User: The target is a GAF domain-containing protein: MNKEKNYKLLLKQAGSLLQGEHDLIANMSNISALLFNGLPEVSYAGFYRFQEQELILGPFQGPVACMHIQLGKGVCGKAAETGQIQIVPNVHEFSGHIACDANTNSEIVVPIIHNKKLLAVLDLDSNDFARFDQIDAEYLQKIADLVSK

The starting design is a 74-residue minibinder: RDLTREELEALVEEAAAAVAAADEHHHLHGRLLIERRFNSTVEAVQAELRRRGLPSREQGLRAYEIGKEYYARQ

Computed backbone of the complex, before any changes:
Amino acid sequence: MNKEKNYKLLLKQAGSLLQGEHDLIANMSNISALLFNGLPEVSYAGFYRFQEQELILGPFQGPVACMHIQLGKGVCGKAAETGQIQIVPNVHEFSGHIACDANTNSEIVVPIIHNKKLLAVLDLDSNDFARFDQIDAEYLQKIADLVSK
Amino acid sequence: RDLTREELEALVEEAAAAVAAADEHHHLHGRLLIERRFNSTVEAVQAELRRRGLPSREQGLRAYEIGKEYYARQ
Repeated sequence: MNKEKNYKLLLKQAGSLLQGEHDLIANMSNISALLFNGLPEVSYAGFYRFQEQELILGPFQGPVACMHIQLGKGVCGKAAETGQIQIVPNVHEFSGHIACDANTNSEIVVPIIHNKKLLAVLDLDSNDFARFDQIDAEYLQKIADLVSK
Repeated sequence: RDLTREELEALVEEAAAAVAAADEHHHLHGRLLIERRFNSTVEAVQAELRRRGLPSREQGLRAYEIGKEYYARQ
């Protein structure tokens, strides 16, 4: 399936799935499962919640993960610090990468900002190199926006 | 069972040609277009390795490195 067509379907599914539900943990849990099962070659899909000046593990699908990530550390910490999506084609070239899963080779992290405040980051890993691009960023941002509403 | 460098280079060239021919991103220009095509090409090679029953982290890394060299010449 064309990547953009697959994302358009996932976005519709996400909208329907979250409709009428306001509990953040429930929504993050379902979105993690939707992305993990709906995107090819994704080895991890989940959230880190921003609390007390650090990222703390939230709902996720995939192997066990780091529980605490400091701002500016790793791909997730950089996304949180800058407020900008991080697309990392090869994590081994990323300065300060935190290897929560030794099998990860590429990563995308989308910060979730509501009313100018960081709430969380959405984090996807792959064992492929260069798995994520601007199409992933565009649609993952749209899906993340549904969670922050 | 790993492919030779020459075989991987051929896969990268074939994938790059297919990605360019698909041209679904005419709104992207310059560096962004090249980055988009680089990612698409490397993923296509890794998918082909899986189709052939030849996936490995080492071959994926080599495909990534060859892809970087290819697009550095573009």

Where do they meet?

Advisor: The site centres on the target's loop from D128 to D133, flanked by K3, E41, P89, N90, H92, E93 and I135. The binder approaches mainly with helices 2 and 3. All structures and binding outcomes here come from prediction, not measurement.

User: What does E43S, in the binder's helix 2, do?

Advisor: It is expected to enhance affinity, and this variant becomes the baseline. E43 lies against the target's D128, placing like charges together, whereas serine only grazes target A130 and R131. Relief of that repulsion is the likely benefit. Binder S40 also gains a hydrogen bond to target D133, and binder L28 meets target Q134.

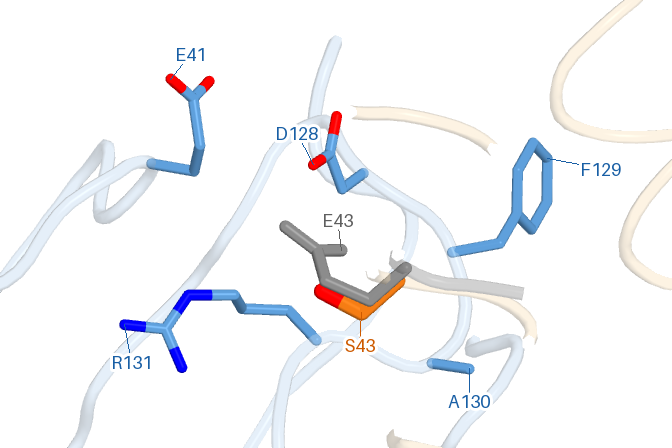
E43S near target D128, A130 and R131, with the old side chain gray, the new one orange and target residues blue. These views use one predicted model apiece and draw its polar contacts as dashes; the text goes by what most predictions agree on, which may be fewer bonds.

User: What about L61F, in helix 3?

Advisor: Predicted affinity is about the same, so the baseline keeps leucine. Both side chains rest against the target's F129, and an aromatic ring seems to offer no advantage over leucine's hydrophobic contact.

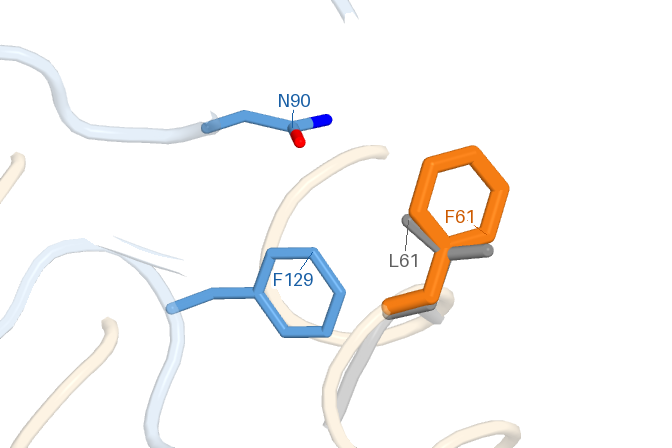
L61F with target N90 and F129.

User: And S40L, in helix 2?

Advisor: That is predicted to be harmful and is dropped. The serine's hydrogen bond to target D133 disappears, and leucine only brushes that residue and target K3. A hydrophobic side chain probably suits these charged neighbours poorly.

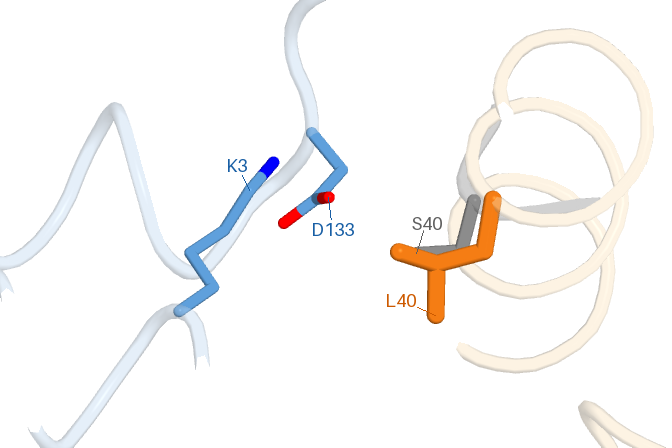
S40L with target K3 and D133.

User: How does R36F/Y64W/E65R fare, across helices 2 and 3?

Advisor: Predicted affinity is far lower, and the baseline stands. F36 keeps the arginine's contacts with target D133 and I135 but loses Q134. W64 still touches target N90, E93 and F129, but gives up the tyrosine's contact with P89 and hydrogen bond to E93. R65 removes a negative charge near E93 without finding a lasting partner. The losses at 64 are a plausible cause, though the mutations cannot be separated.

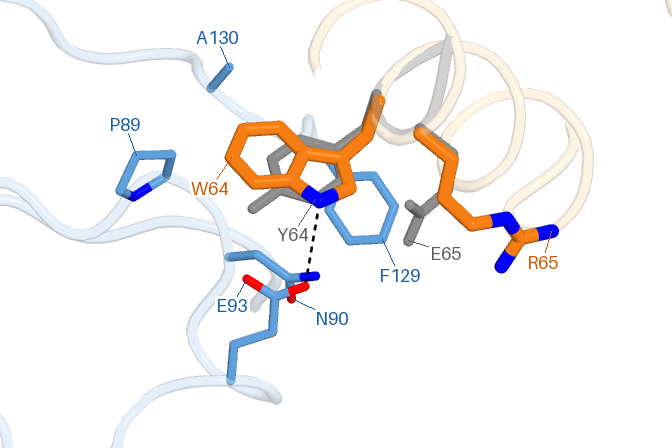
Y64W and E65R with target P89, N90, E93 and F129.

User: What happens with R36Y?

Advisor: This mutation is predicted to be helpful and joins E43S in the baseline. Tyrosine keeps contact with target D133 and I135 while losing Q134. Binder H27, in a loop, now rests against target E138, although S40 loses its hydrogen bond to D133. The ring may suit the hydrophobic I135 better than arginine does, but the contacts do not settle this.

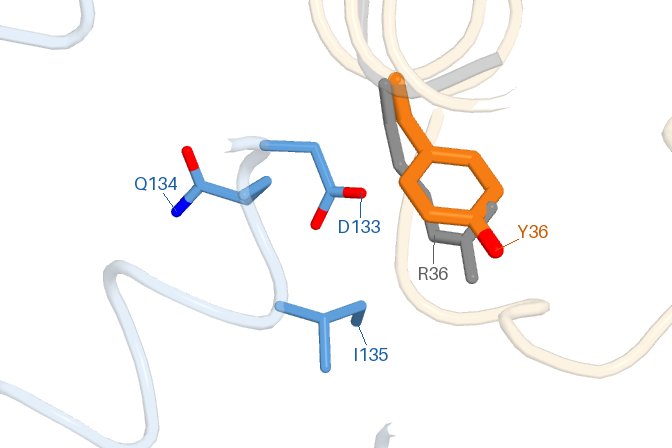
R36Y with target D133, Q134 and I135.

User: What is the effect of F38M, also in helix 2?

Advisor: It is predicted to be harmless, but brings no gain and is not kept. Phenylalanine lies against target P89, while methionine makes no persistent contact. New hydrogen bonds, from binder E24 to target N2 and from binder S43 to the target's A130 backbone, may offset the loss.

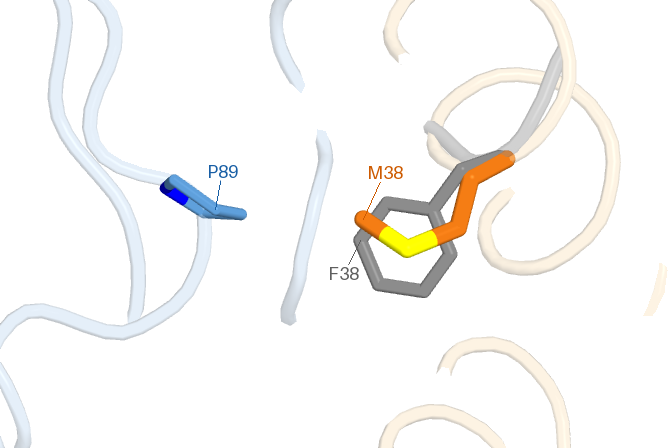
F38M with target P89.

User: How about L61Y?

Advisor: Tyrosine here is expected to reduce affinity, so leucine stays. Both touch target F129, and the contacts do not explain the difference. Since phenylalanine is tolerated on an earlier baseline, the added hydroxyl may be unwelcome in this hydrophobic spot.

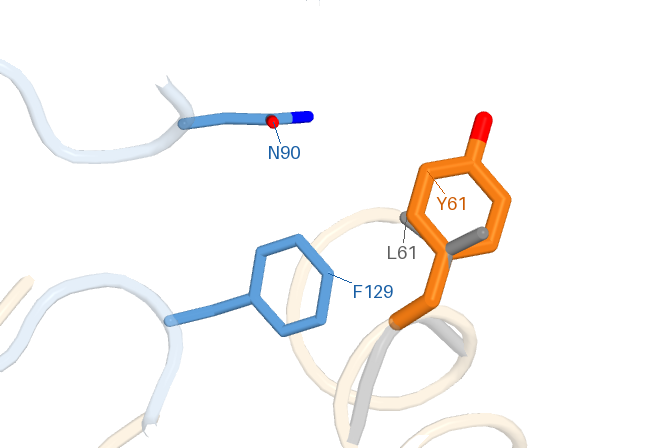
L61Y with target N90 and F129.

User: What comes of L28M/F38L/L61F?

Advisor: Predicted affinity is lower, and the variant is set aside. In the binder's loop, M28 touches target Q134 as leucine does. F61 stays against target F129, but L38 loses target P89. Binder H27 also lets go of target E138, and binder N39 of D133, while the binder gains contacts at target A102 and A130. The losses may outweigh the gains, but no single mutation can be blamed.

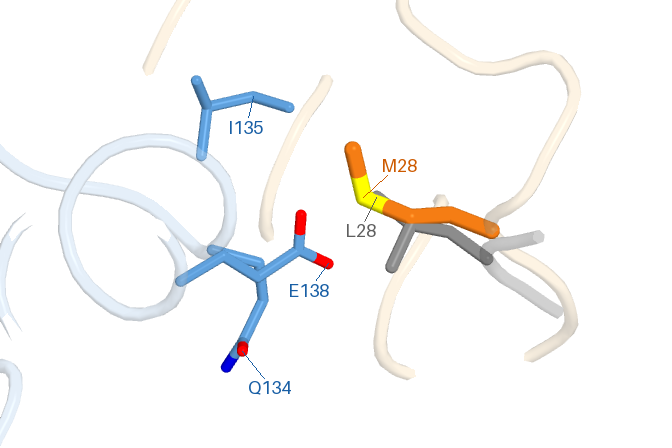
L28M with target Q134, I135 and E138.

User: And Q46E/G60F/Y64I?

Advisor: Together they are expected to reduce affinity sharply and are discarded. The binder cannot be placed reliably, so only the old contacts offer clues. Q46, in helix 2, touches target D128 and hydrogen-bonds to the F129 backbone, so glutamate would bring acid beside acid. In helix 3, phenylalanine could crowd F129 where G60 just skims it, and isoleucine lacks Y64's ring and hydroxyl. Any of these could contribute.

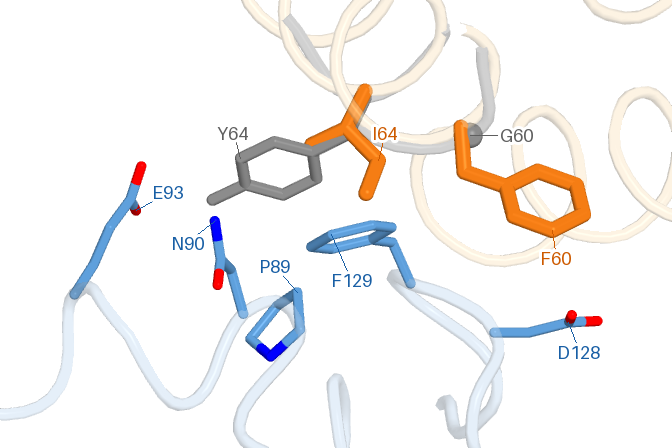
Y64I and G60F laid onto the earlier design's pose, with target P89, N90, E93, D128 and F129.

User: What does S40D do?

Advisor: It is predicted to be very harmful, and the baseline is unchanged. Serine now makes only glancing contact with target D133, and aspartate puts a negative charge beside it, so repulsion is the likely problem. The binder's loop also loses its contacts from H25 to target I135 and from H27 to target E138.

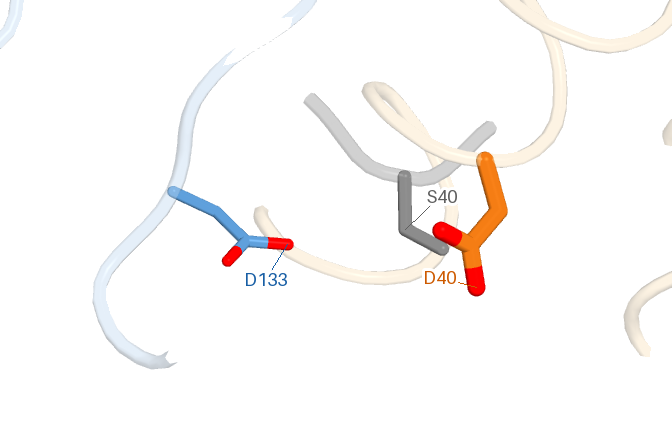
S40D with target D133.

User: What about G60E?

Advisor: Predicted affinity is much lower, so glycine remains. Glutamate makes fuller contact with target F129, but brings its charge near target D128. As with E43, an acid near D128 appears costly, and the added bulk may matter too.

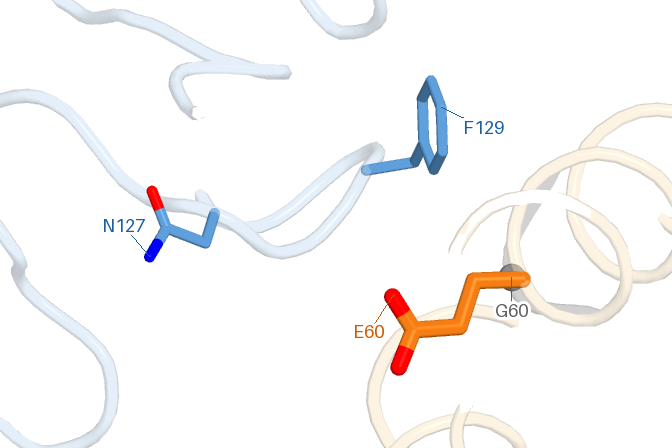
G60E with target N127 and F129.

User: How does N39L/Q46R/R57F turn out?

Advisor: It is expected to reduce affinity greatly and is not adopted. No dependable binding arrangement emerges. In the baseline, N39 and Q46 hydrogen-bond to the target's backbone at F132 and F129 respectively, while R57, in helix 3, bonds to target H92 and N105. Leucine and phenylalanine side chains cannot form such bonds, and arginine has a different reach from glutamine. Disrupting this network probably explains the result, though each mutation's share is unknown.

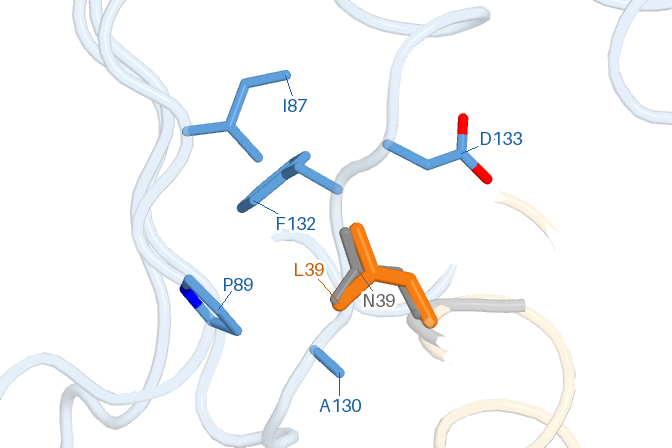
N39L with target I87, P89, A130, F132 and D133.

User: And N39R, in helix 2?

Advisor: Predicted affinity is lower, so asparagine is retained. Arginine keeps contact with target A130 and D133 and reaches I87, but the hydrogen bond to the F132 backbone is gone. Binder F38 also loses target P89. The short amide seems to fit this backbone better than a long, charged side chain.

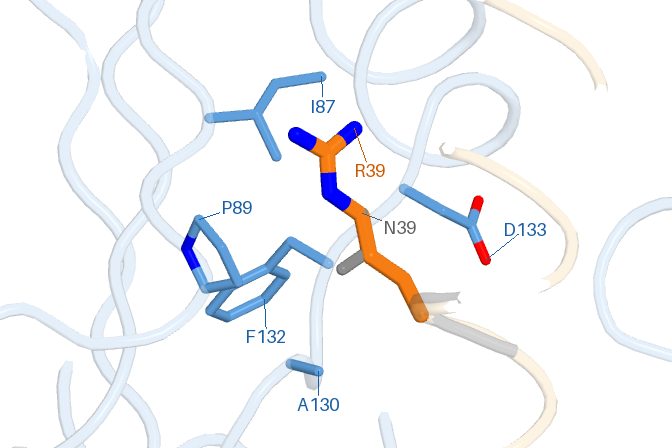
N39R with target I87, A130, F132 and D133.

User: What is the result of S40R/S43Q/P55L?

Advisor: The combination is expected to enhance affinity and becomes the baseline. Where S40 hardly reaches target D133, R40 forms a salt bridge with it, despite lying near the positive target K3. Q43 replaces serine's faint contacts with hydrogen bonds to target K3, D133 and the backbone of A130 and R131, and it lacks the original glutamate's charge. L55, in a binder loop, only grazes target D128, where proline has no regular contact. The new polar bonds probably drive the gain, but no mutation is tested alone.

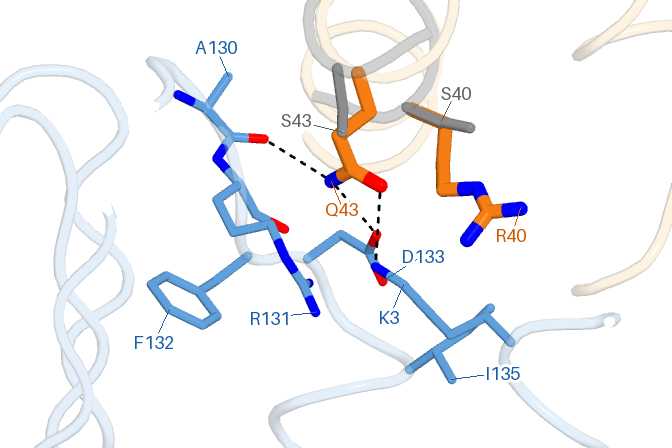
S43Q and S40R with target K3, A130, R131 and D133.

User: What happens with Y64R, in helix 3?

Advisor: It is predicted to be severely harmful, and tyrosine stays. Y64 lies against target P89, N90, E93 and F129 and hydrogen-bonds to E93. With arginine, the binder's position becomes uncertain. A positive charge might seem to suit E93, but apparently it cannot replace the fit of the ring and hydroxyl.

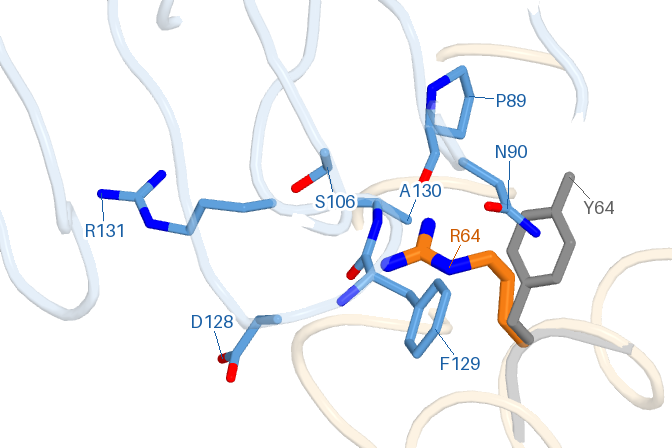
Y64R laid onto the earlier design's pose, with target P89, N90 and F129.

User: And H25D, in a loop of the binder?

Advisor: Predicted affinity is essentially unchanged, and the baseline keeps histidine. H25 touches target I135, whereas aspartate finds no stable partner, suggesting that this contact contributes little.

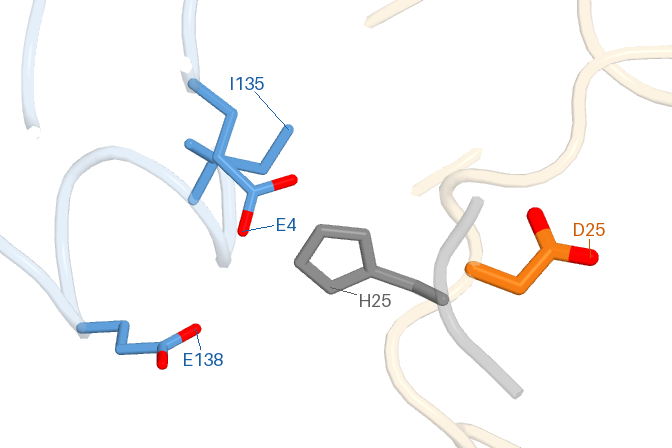
H25D with target E4, I135 and E138.

User: Which design is best overall?

Advisor: It carries R36Y/S40R/E43Q/P55L relative to the start, with far higher predicted affinity and a confidently modelled interface. Its sequence is: RDLTREELEALVEEAAAAVAAADEHHHLHGRLLIEYRFNRTVQAVQAELRRRGLLSREQGLRAYEIGKEYYARQ

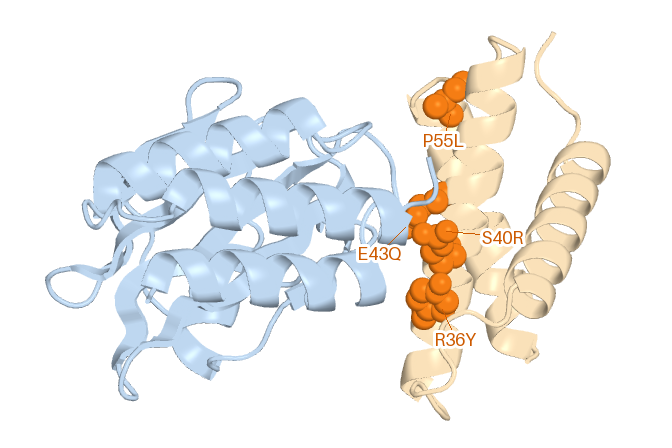
The final complex, with the target pale blue, the binder pale orange and side chains that differ from the start as orange spheres.

User: What does this target want from a binder?

Advisor: The predictions favor polar side chains on helix 2 that bond with the target's D128 to D133 loop. The amides N39, Q43 and Q46 engage its backbone, R40 pairs with D133, and R50 forms salt bridges with target D128 and E41. Tyrosine is preferred to arginine at binder position 36, beside target I135.

On helix 3, they favor Y64 against target P89, N90, E93 and F129, with leucine or phenylalanine at 61 and glycine rather than glutamate at 60. Binder R57 bonds to target H92 and N105, and binder K68 pairs with target E93. The support for Q46 and R57 comes from contacts and combined mutations, and that for R50 and K68 from contacts alone. Binder positions 25 and 38 look more forgiving.

Above all, the predictions argue against acidic side chains at binder positions 40, 43 and 60, near the target's D133 and D128, and against replacing Y64. They also disfavor leucine at 40, arginine at 39 and tyrosine at 61.